The site on this SCP domain-containing protein from Saliceae posed a mixed chemical problem. A binder had to cover the hydrophobic side chains of methionine, leucine and tryptophan while supplying hydrogen-bond partners to nearby histidines and exposed backbone. The binder was a nanobody, with three variable loops (CDR1 to CDR3) on a supporting framework.

Target sequence: MKMSKIALAIISLVSLATVHHAHAQDSPQDFLNAHNAARASVGVGPMRWDDKVAAFARSYINGLRDGCRMVHSGGPYGENLAWGSPDLAGTGAVKMWVDERANYDYNSNSCVGGQCLHYTQVVWRNSVRLGCAKVRCNNGAGTLISCNYDPPGNYNDQRPFEFISSS

Starting nanobody: QVQLVESGGGLVQAGGSLRLSCAASGITVNYYAMGWYRQAPGKERELVAGIQPGSSTGYYADSVKGRFTISRDNAKNTVYLQMNSLKPEDTAVYYCAALDSSSRGEDYWGQGTQVTVSS

The two are predicted to dock like this:
Amino acid sequence: MKMSKIALAIISLVSLATVHHAHAQDSPQDFLNAHNAARASVGVGPMRWDDKVAAFARSYINGLRDGCRMVHSGGPYGENLAWGSPDLAGTGAVKMWVDERANYDYNSNSCVGGQCLHYTQVVWRNSVRLGCAKVRCNNGAGTLISCNYDPPGNYNDQRPFEFISSS
Amino acid sequence: QVQLVESGGGLVQAGGSLRLSCAASGITVNYYAMGWYRQAPGKERELVAGIQPGSSTGYYADSVKGRFTISRDNAKNTVYLQMNSLKPEDTAVYYCAALDSSSRGEDYWGQGTQVTVSS
């Protein structure tokens, strides 16, 4: 009976955490968790949030709000953009990017059957700092999301990660 | 070499309809995020409609929701914008884009087709 009470308490705490977490989809930690889950699945170390990188992302996509434009900044970071309407959750954008894994062929280091470069940036081993921002477009056209990566990834002659990697 | 060629623009009275086409070569449209943008004189280019790779569900600017429909025909490697209940405010050059939007990805743009809606 004591073990049952402890198990019930643990289950209740997990349930409460799950409910709270389901409402918070756009926080820095939500973006980090989604990225780091994908990175862990291929044996790549986690990124950390960086406020300078995030401030760059926010400043840039605020300038895109009038037309909801999907235009890269040309800045010093790697950059994944997403747009959705009427809204797009931060974790939803990351999921869209990670789902491109189906198009990435590791052996040839190429995209096959579709785009894959959002995914390869998400799991890019040498990118260690993450900063993201989400803004509502001024014309009601939806939501823009930018994630920026430092150092940048997706160099043509490099793989995002080593397939077999353990210490 | 990637080419996107828009067609189907023209002059139409308010309340009318047009169907824009974007014929692609050098890429497979089903594998790209495809978008229609428009630019009116003196204004910045704005997103009108988009469709994700492999999807039949479009995303729209509020100004065109319920009036415009983006679709994809994989057999013809062509993306369409069906524009109904046109308004003078829809007057612009319309551009097709194949967007990577990823880190170091390459975006492709058509040269545009003029749509003019008279009152």
């Amino acid at each position: 009976m004591k073990m049952s009470k402890i198990a019930l308490a643990i289950i209740s705490l997990v349930s409460l955490a799950t409910v709270h977490h389901a409402h918070a989809q756009d926080s820095p930690q939500d973006f980090l968790n989604a990225h780091n889950a994908a990175r862990a699945s291929v044996g790549v170390g986690p990124m950390r949030w960086d406020d300078k990188v995030a401030a760059f992302a926010r400043s840039y996509i605020n300038g895109l709000r009038d037309g909801c434009r999907m235009v890269h900044s040309g800045g010093p970071y790697g950059e994944n953009l997403a747009w959705g309407s009427p809204d797009l959750a931060g974790t939803g954008a990351v999921k869209m990017w990670v789902d491109e894994r189906a198009n990435y062929d590791y052996n040839s280091n190429s995209c096959v059957g579709g785009q894959c470069l959002h995914y390869t940036q998400v799991v890019w081993r040498n990118s260690v700092r993450l900063g993201c921002a989400k803004v509502r477009c001024n014309n009601g056209a939806g939501t823009l999301i930018s994630c920026n990566y430092d150092p940048p990834g997706n160099y043509n002659d490099q793989r995002p990660f080593e397939f077999i990697s353990s210490s | 070499q990637v080419q996107l060629v828009e067609s189907g623009g023209g002059l139409v009275q308010a309340g009318g309809s047009l169907r824009l086409s974007c014929a692609a070569s050098g890429i497979t449209v089903n594998y790209y995020a495809m978008g229609w943008y428009r630019q009116a004189p003196g204004k910045e280019r704005e997103l009108v409609a988009g469709i994700q790779p492999g999807s039949s569900t479009g995303y729209y600017a509020d100004s065109v929701k319920g009036r415009f429909t983006i679709s994809r025909d994989n057999a013809k490697n062509t993306v369409y914008l069906q524009m109904n209940s046109l308004k003078p405010e829809d007057t612009a050059v319309y551009y097709c884009a194949a967007l990577d939007s990823s880190s170091r990805g390459e975006d492709y743009w058509g040269q545009g087709t003029q749509v003019t809606v008279s009152s």

All structures were computer models, and effects on binding were predicted from them, not measured. Residues were numbered sequentially along each chain, without an antibody scheme. Each mutant was made from the best design so far, called the baseline.

## Mutant 1: S101I

Changing S to I at position 101 sharply lowered predicted affinity. In CDR3, S101 had hydrogen-bonded to target H118 and the backbone of target L81. Isoleucine lacks the hydroxyl, but the mutant could not be placed reliably on the target, so the cause remained uncertain.

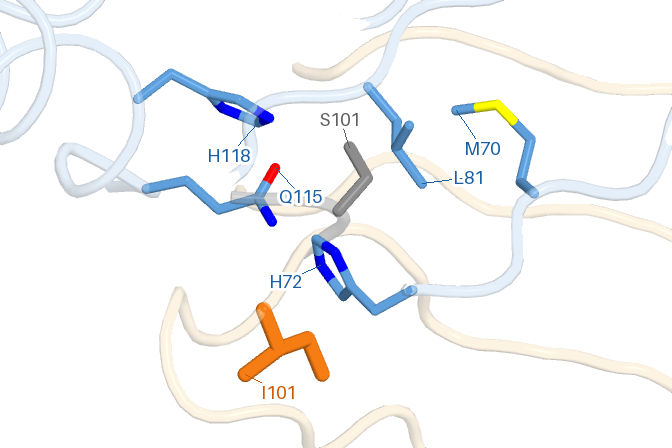
S101I overlaid on the earlier pose near target L81 and H118, with the old side chain gray, the new one orange and target residues blue. These views use one predicted model apiece and draw its polar contacts as dashes; the discussion ignores those that don't recur across predictions.

## Mutant 2: S103H and R104Y

When S to H at position 103 and R to Y at position 104 were introduced, predicted binding was greatly weakened. S103 had hydrogen-bonded to target E79, N80, Q121 and N154, while R104 lay against target N154 and Y155. No dependable complex emerged, and either ring could have been responsible.

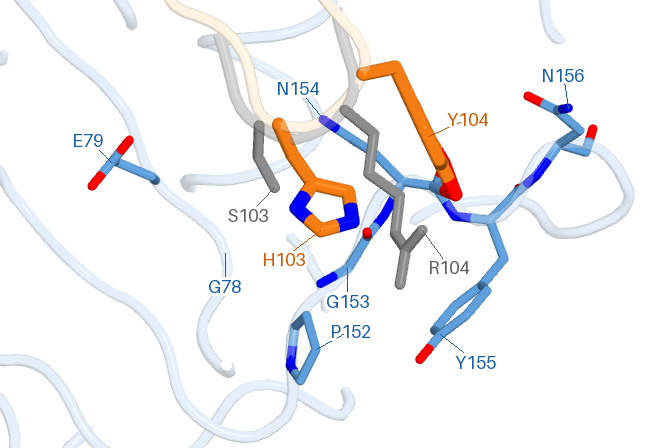
S103H and R104Y near target E79, N154 and Y155.

## Mutant 3: S102M and S103T

With S to M at position 102 and S to T at position 103, computed affinity fell steeply. The backbone of S102 had bonded to target H72 and H118. Added bulk may have disturbed this closely fitted CDR3 segment, although the mutant's placement was too uncertain to tell.

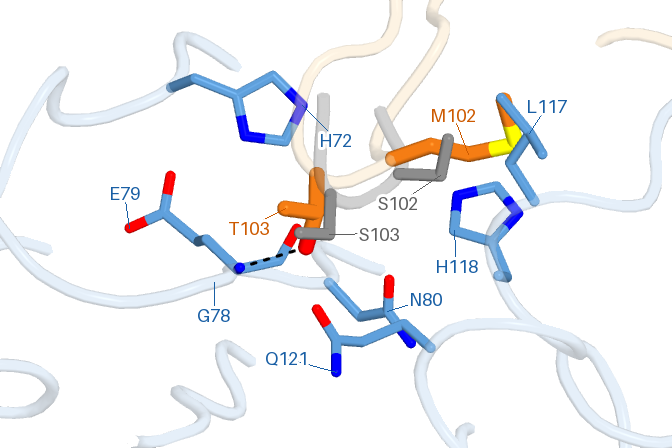
S102M and S103T near target H72, E79 and H118.

## Mutant 4: Y32K and S103D

The mutant carrying Y to K at position 32 and S to D at position 103 was predicted to bind far worse. It removed a CDR1 ring that touched target Q115 and put a negative charge where serine had met target E79. Without a credible binding geometry, neither change could be singled out.

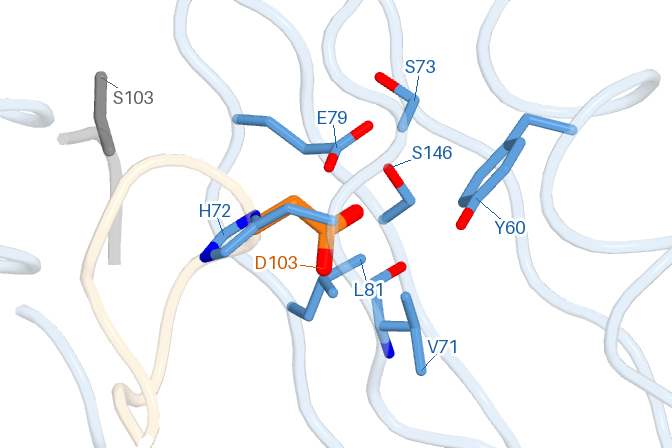
S103D overlaid on the earlier pose near target H72, E79 and L81.

## Mutant 5: P53A and D100Y

Changing P to A at position 53 and D to Y at position 100 greatly lowered predicted affinity. P53 in CDR2 had only grazed target Q115, and D100 in CDR3 had bonded to target H118 through its backbone. The complex could not be modelled confidently, and these contacts did not explain the loss.

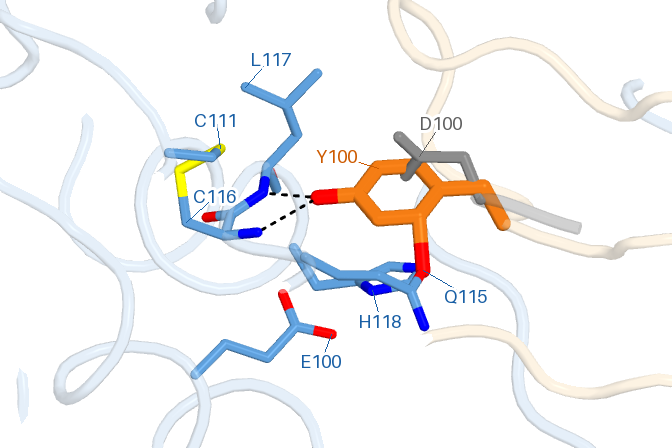
D100Y near target Q115, L117 and H118.

## Mutant 6: S102R and S103E

When S to R at position 102 and S to E at position 103 were introduced, predicted binding was severely weakened. Long, charged side chains plausibly fitted poorly where serines had nestled against target H118 and E79. Again, no reliable arrangement was found.

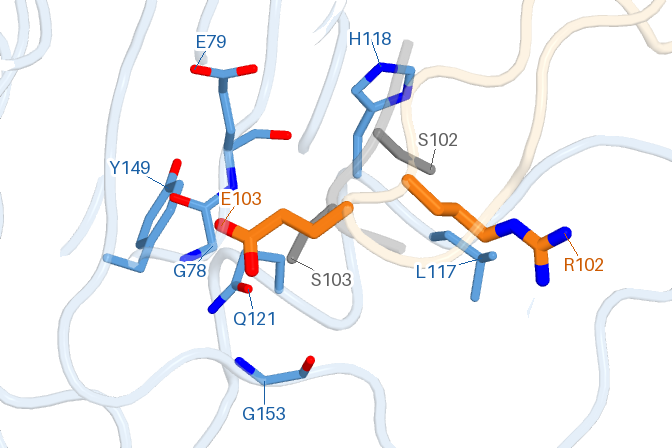
S102R and S103E overlaid on the earlier pose near target E79, H118 and Q121.

## Mutant 7: Y59L

With Y to L at position 59, computed affinity rose greatly. The CDR2 tyrosine had rested on target W83, G84 and S85, and leucine still touched W83 and S85. Elsewhere, binder Y31 gained a backbone hydrogen bond to target Q115, Y37 reached target R69, and D100 switched its bond from target H118 to H72. The smaller hydrophobic group may have let the nanobody settle better. This mutant became the baseline.

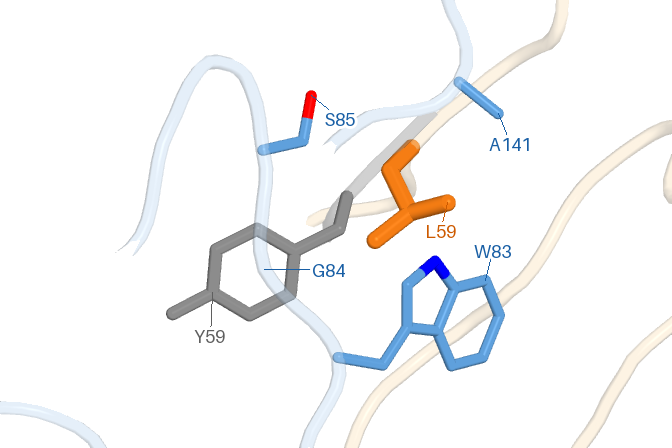
Y59L beside target W83, G84 and S85.

## Mutant 8: G105S

The mutant with G to S at position 105 was predicted to bind far worse. Glycine had brushed target H72, and serine merely brushed target L117. However, binder Y31, A33 and S101 lost contacts with target Q115, W83 and M70, respectively, suggesting that CDR3 needed glycine's backbone freedom to seat the binder.

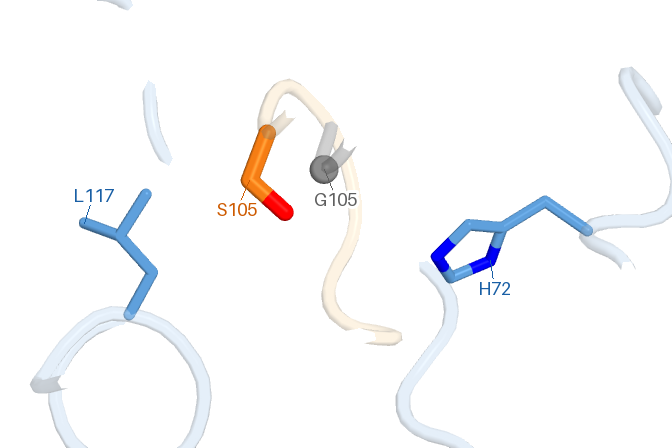
G105S near target H72 and L117.

## Mutant 9: S102R

Changing S to R at position 102, this time alone, sharply lowered predicted affinity and left no trustworthy model of the complex. Arginine was probably too large or too charged for serine's place against target L117 and H118.

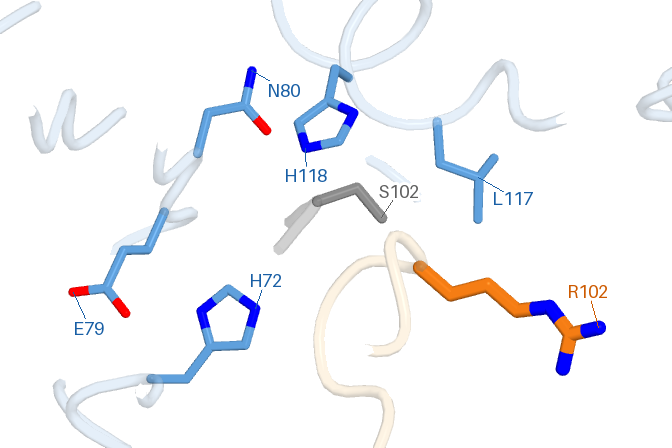
S102R overlaid on the earlier pose near target H72, L117 and H118.

## Mutant 10: L99N and S101T

When L to N at position 99 and S to T at position 101 were introduced, predicted binding improved. In CDR3, N99 kept leucine's contact with target M70 and added a hydrogen bond to its backbone, while T101 preserved serine's bonds to target L81 and H118. Framework Y37 and E46 also gained bonds to target M70 and N139, respectively. The extra polar pairing probably helped, but the changes were not tested separately. Both entered the baseline.

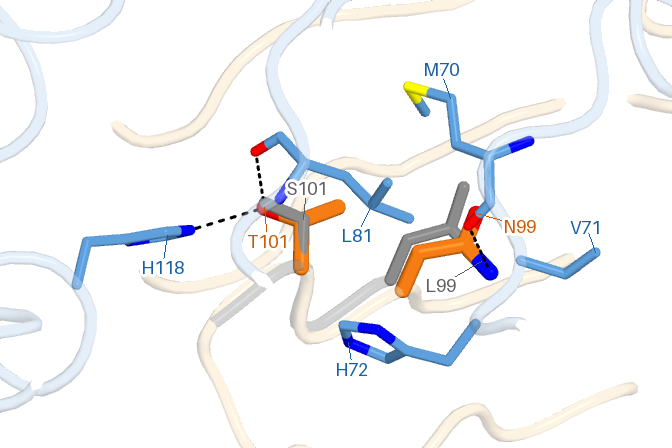
L99N and S101T beside target M70, L81 and H118.

## Mutant 11: D107N

With D to N at position 107, computed affinity held. This CDR3 aspartate had skimmed target M70, V71 and H72, whereas asparagine rested on V71. The charge appeared to matter little, and the baseline was retained.

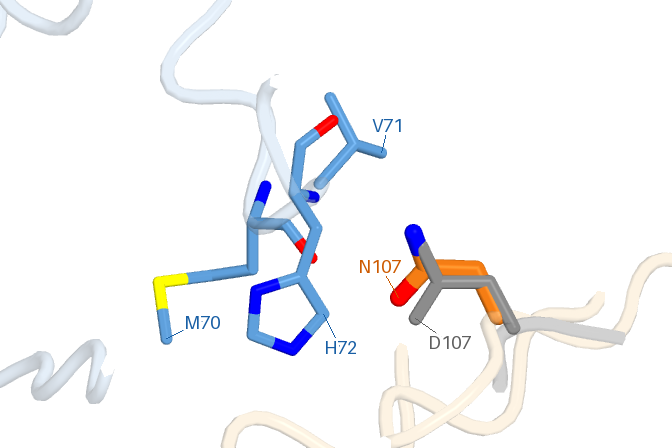
D107N near target M70, V71 and H72.

## Mutant 12: S102H and S103Y

The mutant carrying S to H at position 102 and S to Y at position 103 was predicted to bind far worse. H102 lost the backbone bond to target H118. Y103 reached target Y77 but gave up bonds to target N80, Q121 and N154. The new packing apparently could not replace that polar network.

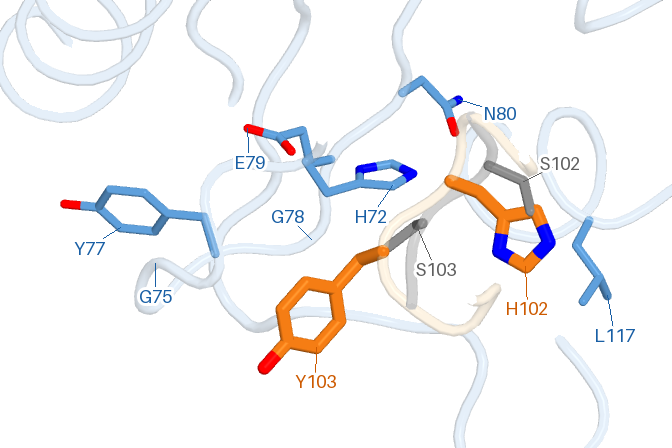
S102H and S103Y near target H72, Y77 and E79.

## Mutant 13: S103N

Changing S to N at position 103 kept predicted affinity near the baseline. Asparagine preserved serine's hydrogen-bond partners and added the backbone of target G153. A compact, neutral amide thus seemed an adequate substitute, but it offered no clear gain and was not kept.

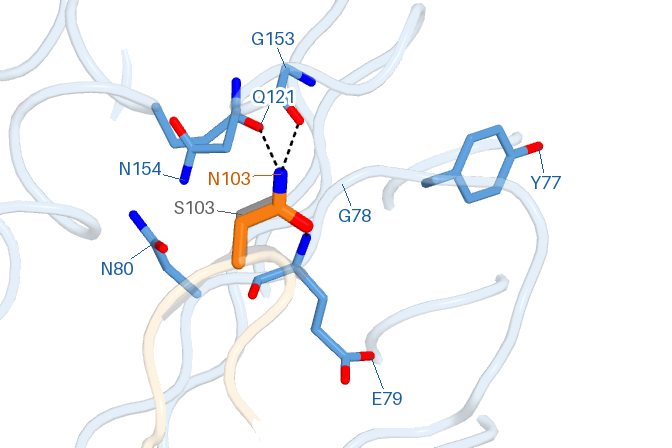
S103N among target E79, Q121 and G153.

## Mutant 14: S103R

When S to R at position 103 was introduced, predicted binding was greatly weakened. Arginine made only glancing contact with target H72 and E79, and serine's hydrogen bonds vanished. Although opposite in charge to E79, it was probably too long for this niche.

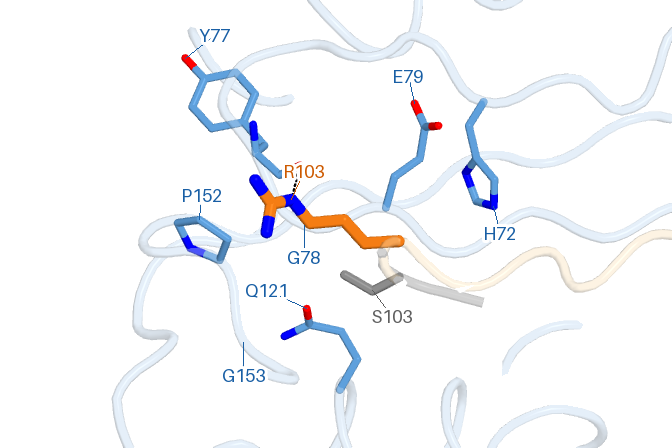
S103R near target H72, E79 and Q121.

## Mutant 15: T101L and S102T

With T to L at position 101 and S to T at position 102, computed affinity held, and the baseline stood. L101 lost the hydroxyl's bonds but kept its backbone bonds and its packing against target M70 and L81. T102 reproduced serine's contacts. The hydroxyl at 101 was therefore dispensable here, suggesting that isoleucine's earlier result reflected its shape or the different background.

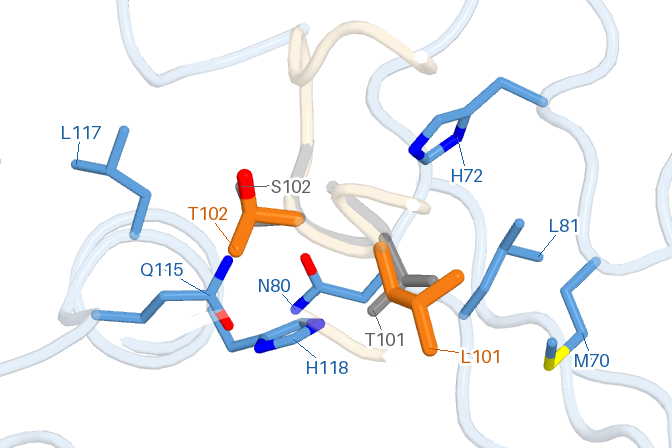
T101L and S102T beside target M70, L81 and H118.

## Mutant 16: G50F

The mutant with G to F at position 50 was predicted to bind far worse. The CDR2 glycine had scarcely reached target W83, whereas phenylalanine pressed against both M70 and W83. Yet framework contacts with target N139 and G140 were lost, as though the ring had wedged that edge open.

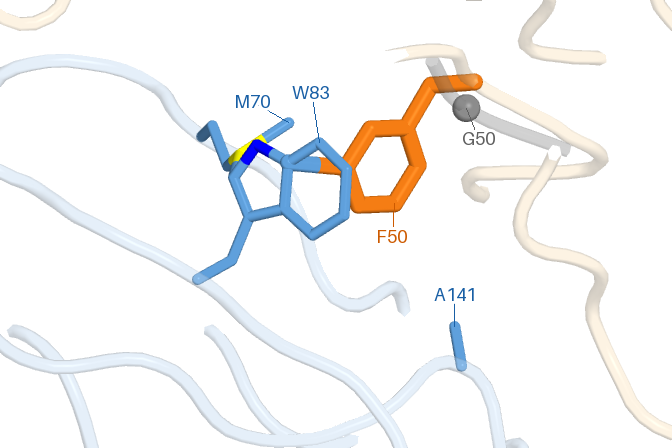
G50F beside target M70, W83 and A141.

## Mutant 17: A33I

Changing A to I at position 33 raised predicted affinity. In CDR1, alanine had touched target W83, and isoleucine spanned both W83 and M70. Framework L47 also gained contact with target M70 and A141. Fuller hydrophobic packing apparently outweighed the loss of hydrogen bonds from binder Y37 and K65. This mutant became the baseline.

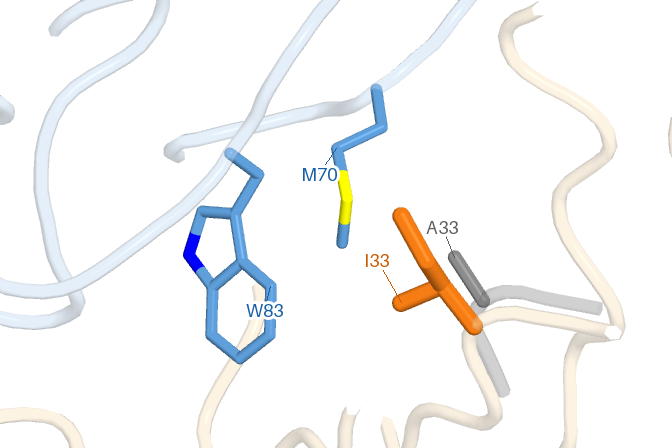
A33I beside target M70 and W83.

## Mutant 18: S103G

When S to G at position 103 was introduced, predicted binding was weakened. Only the backbone pairing with target E79 survived. Smallness alone was evidently insufficient, and serine's hydroxyl probably helped to organize the surrounding bonds.

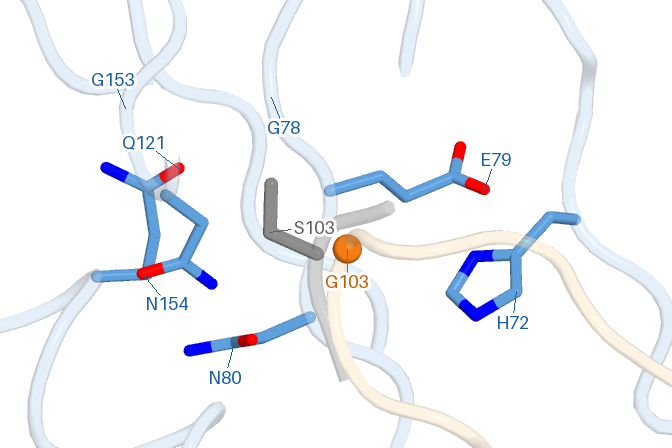
S103G near target E79, N80 and Q121.

## What the predictions favored

The best design was mutant 17, which combined A33I, Y59L, L99N and S101T. Its complex was modelled confidently, and it was predicted to bind far better than the starting nanobody.

Final nanobody: QVQLVESGGGLVQAGGSLRLSCAASGITVNYYIMGWYRQAPGKERELVAGIQPGSSTGLYADSVKGRFTISRDNAKNTVYLQMNSLKPEDTAVYYCAANDTSSRGEDYWGQGTQVTVSS

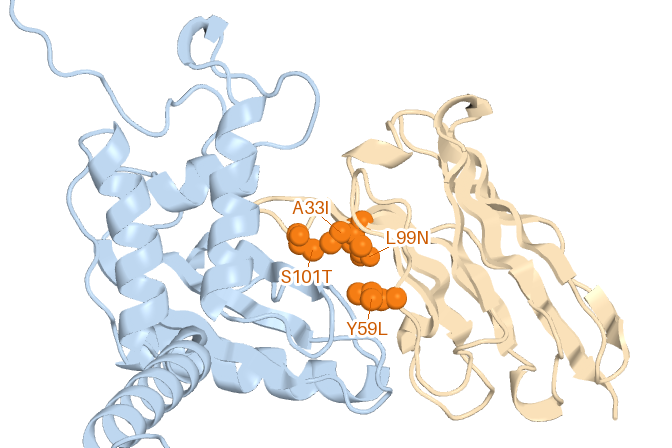
The final complex, with the target pale blue, the binder pale orange and the changed side chains as orange spheres.

Around target M70 and W83, the predictions favored medium-sized aliphatic side chains at binder positions 33 and 59. Framework L47 completed this patch, and E44 formed a salt bridge with target R69, although neither was varied.

In CDR3, they favored N99 together with T101, followed by compact residues whose backbone could bond to target H72, H118 and E79. Serine or threonine suited position 102, and serine or asparagine suited 103. They argued against arginine at either position, against the aromatic or acidic combinations tried there, and against glycine at 103. Glycine was best left at 50 and 105, where added side chains cost contacts elsewhere in the interface.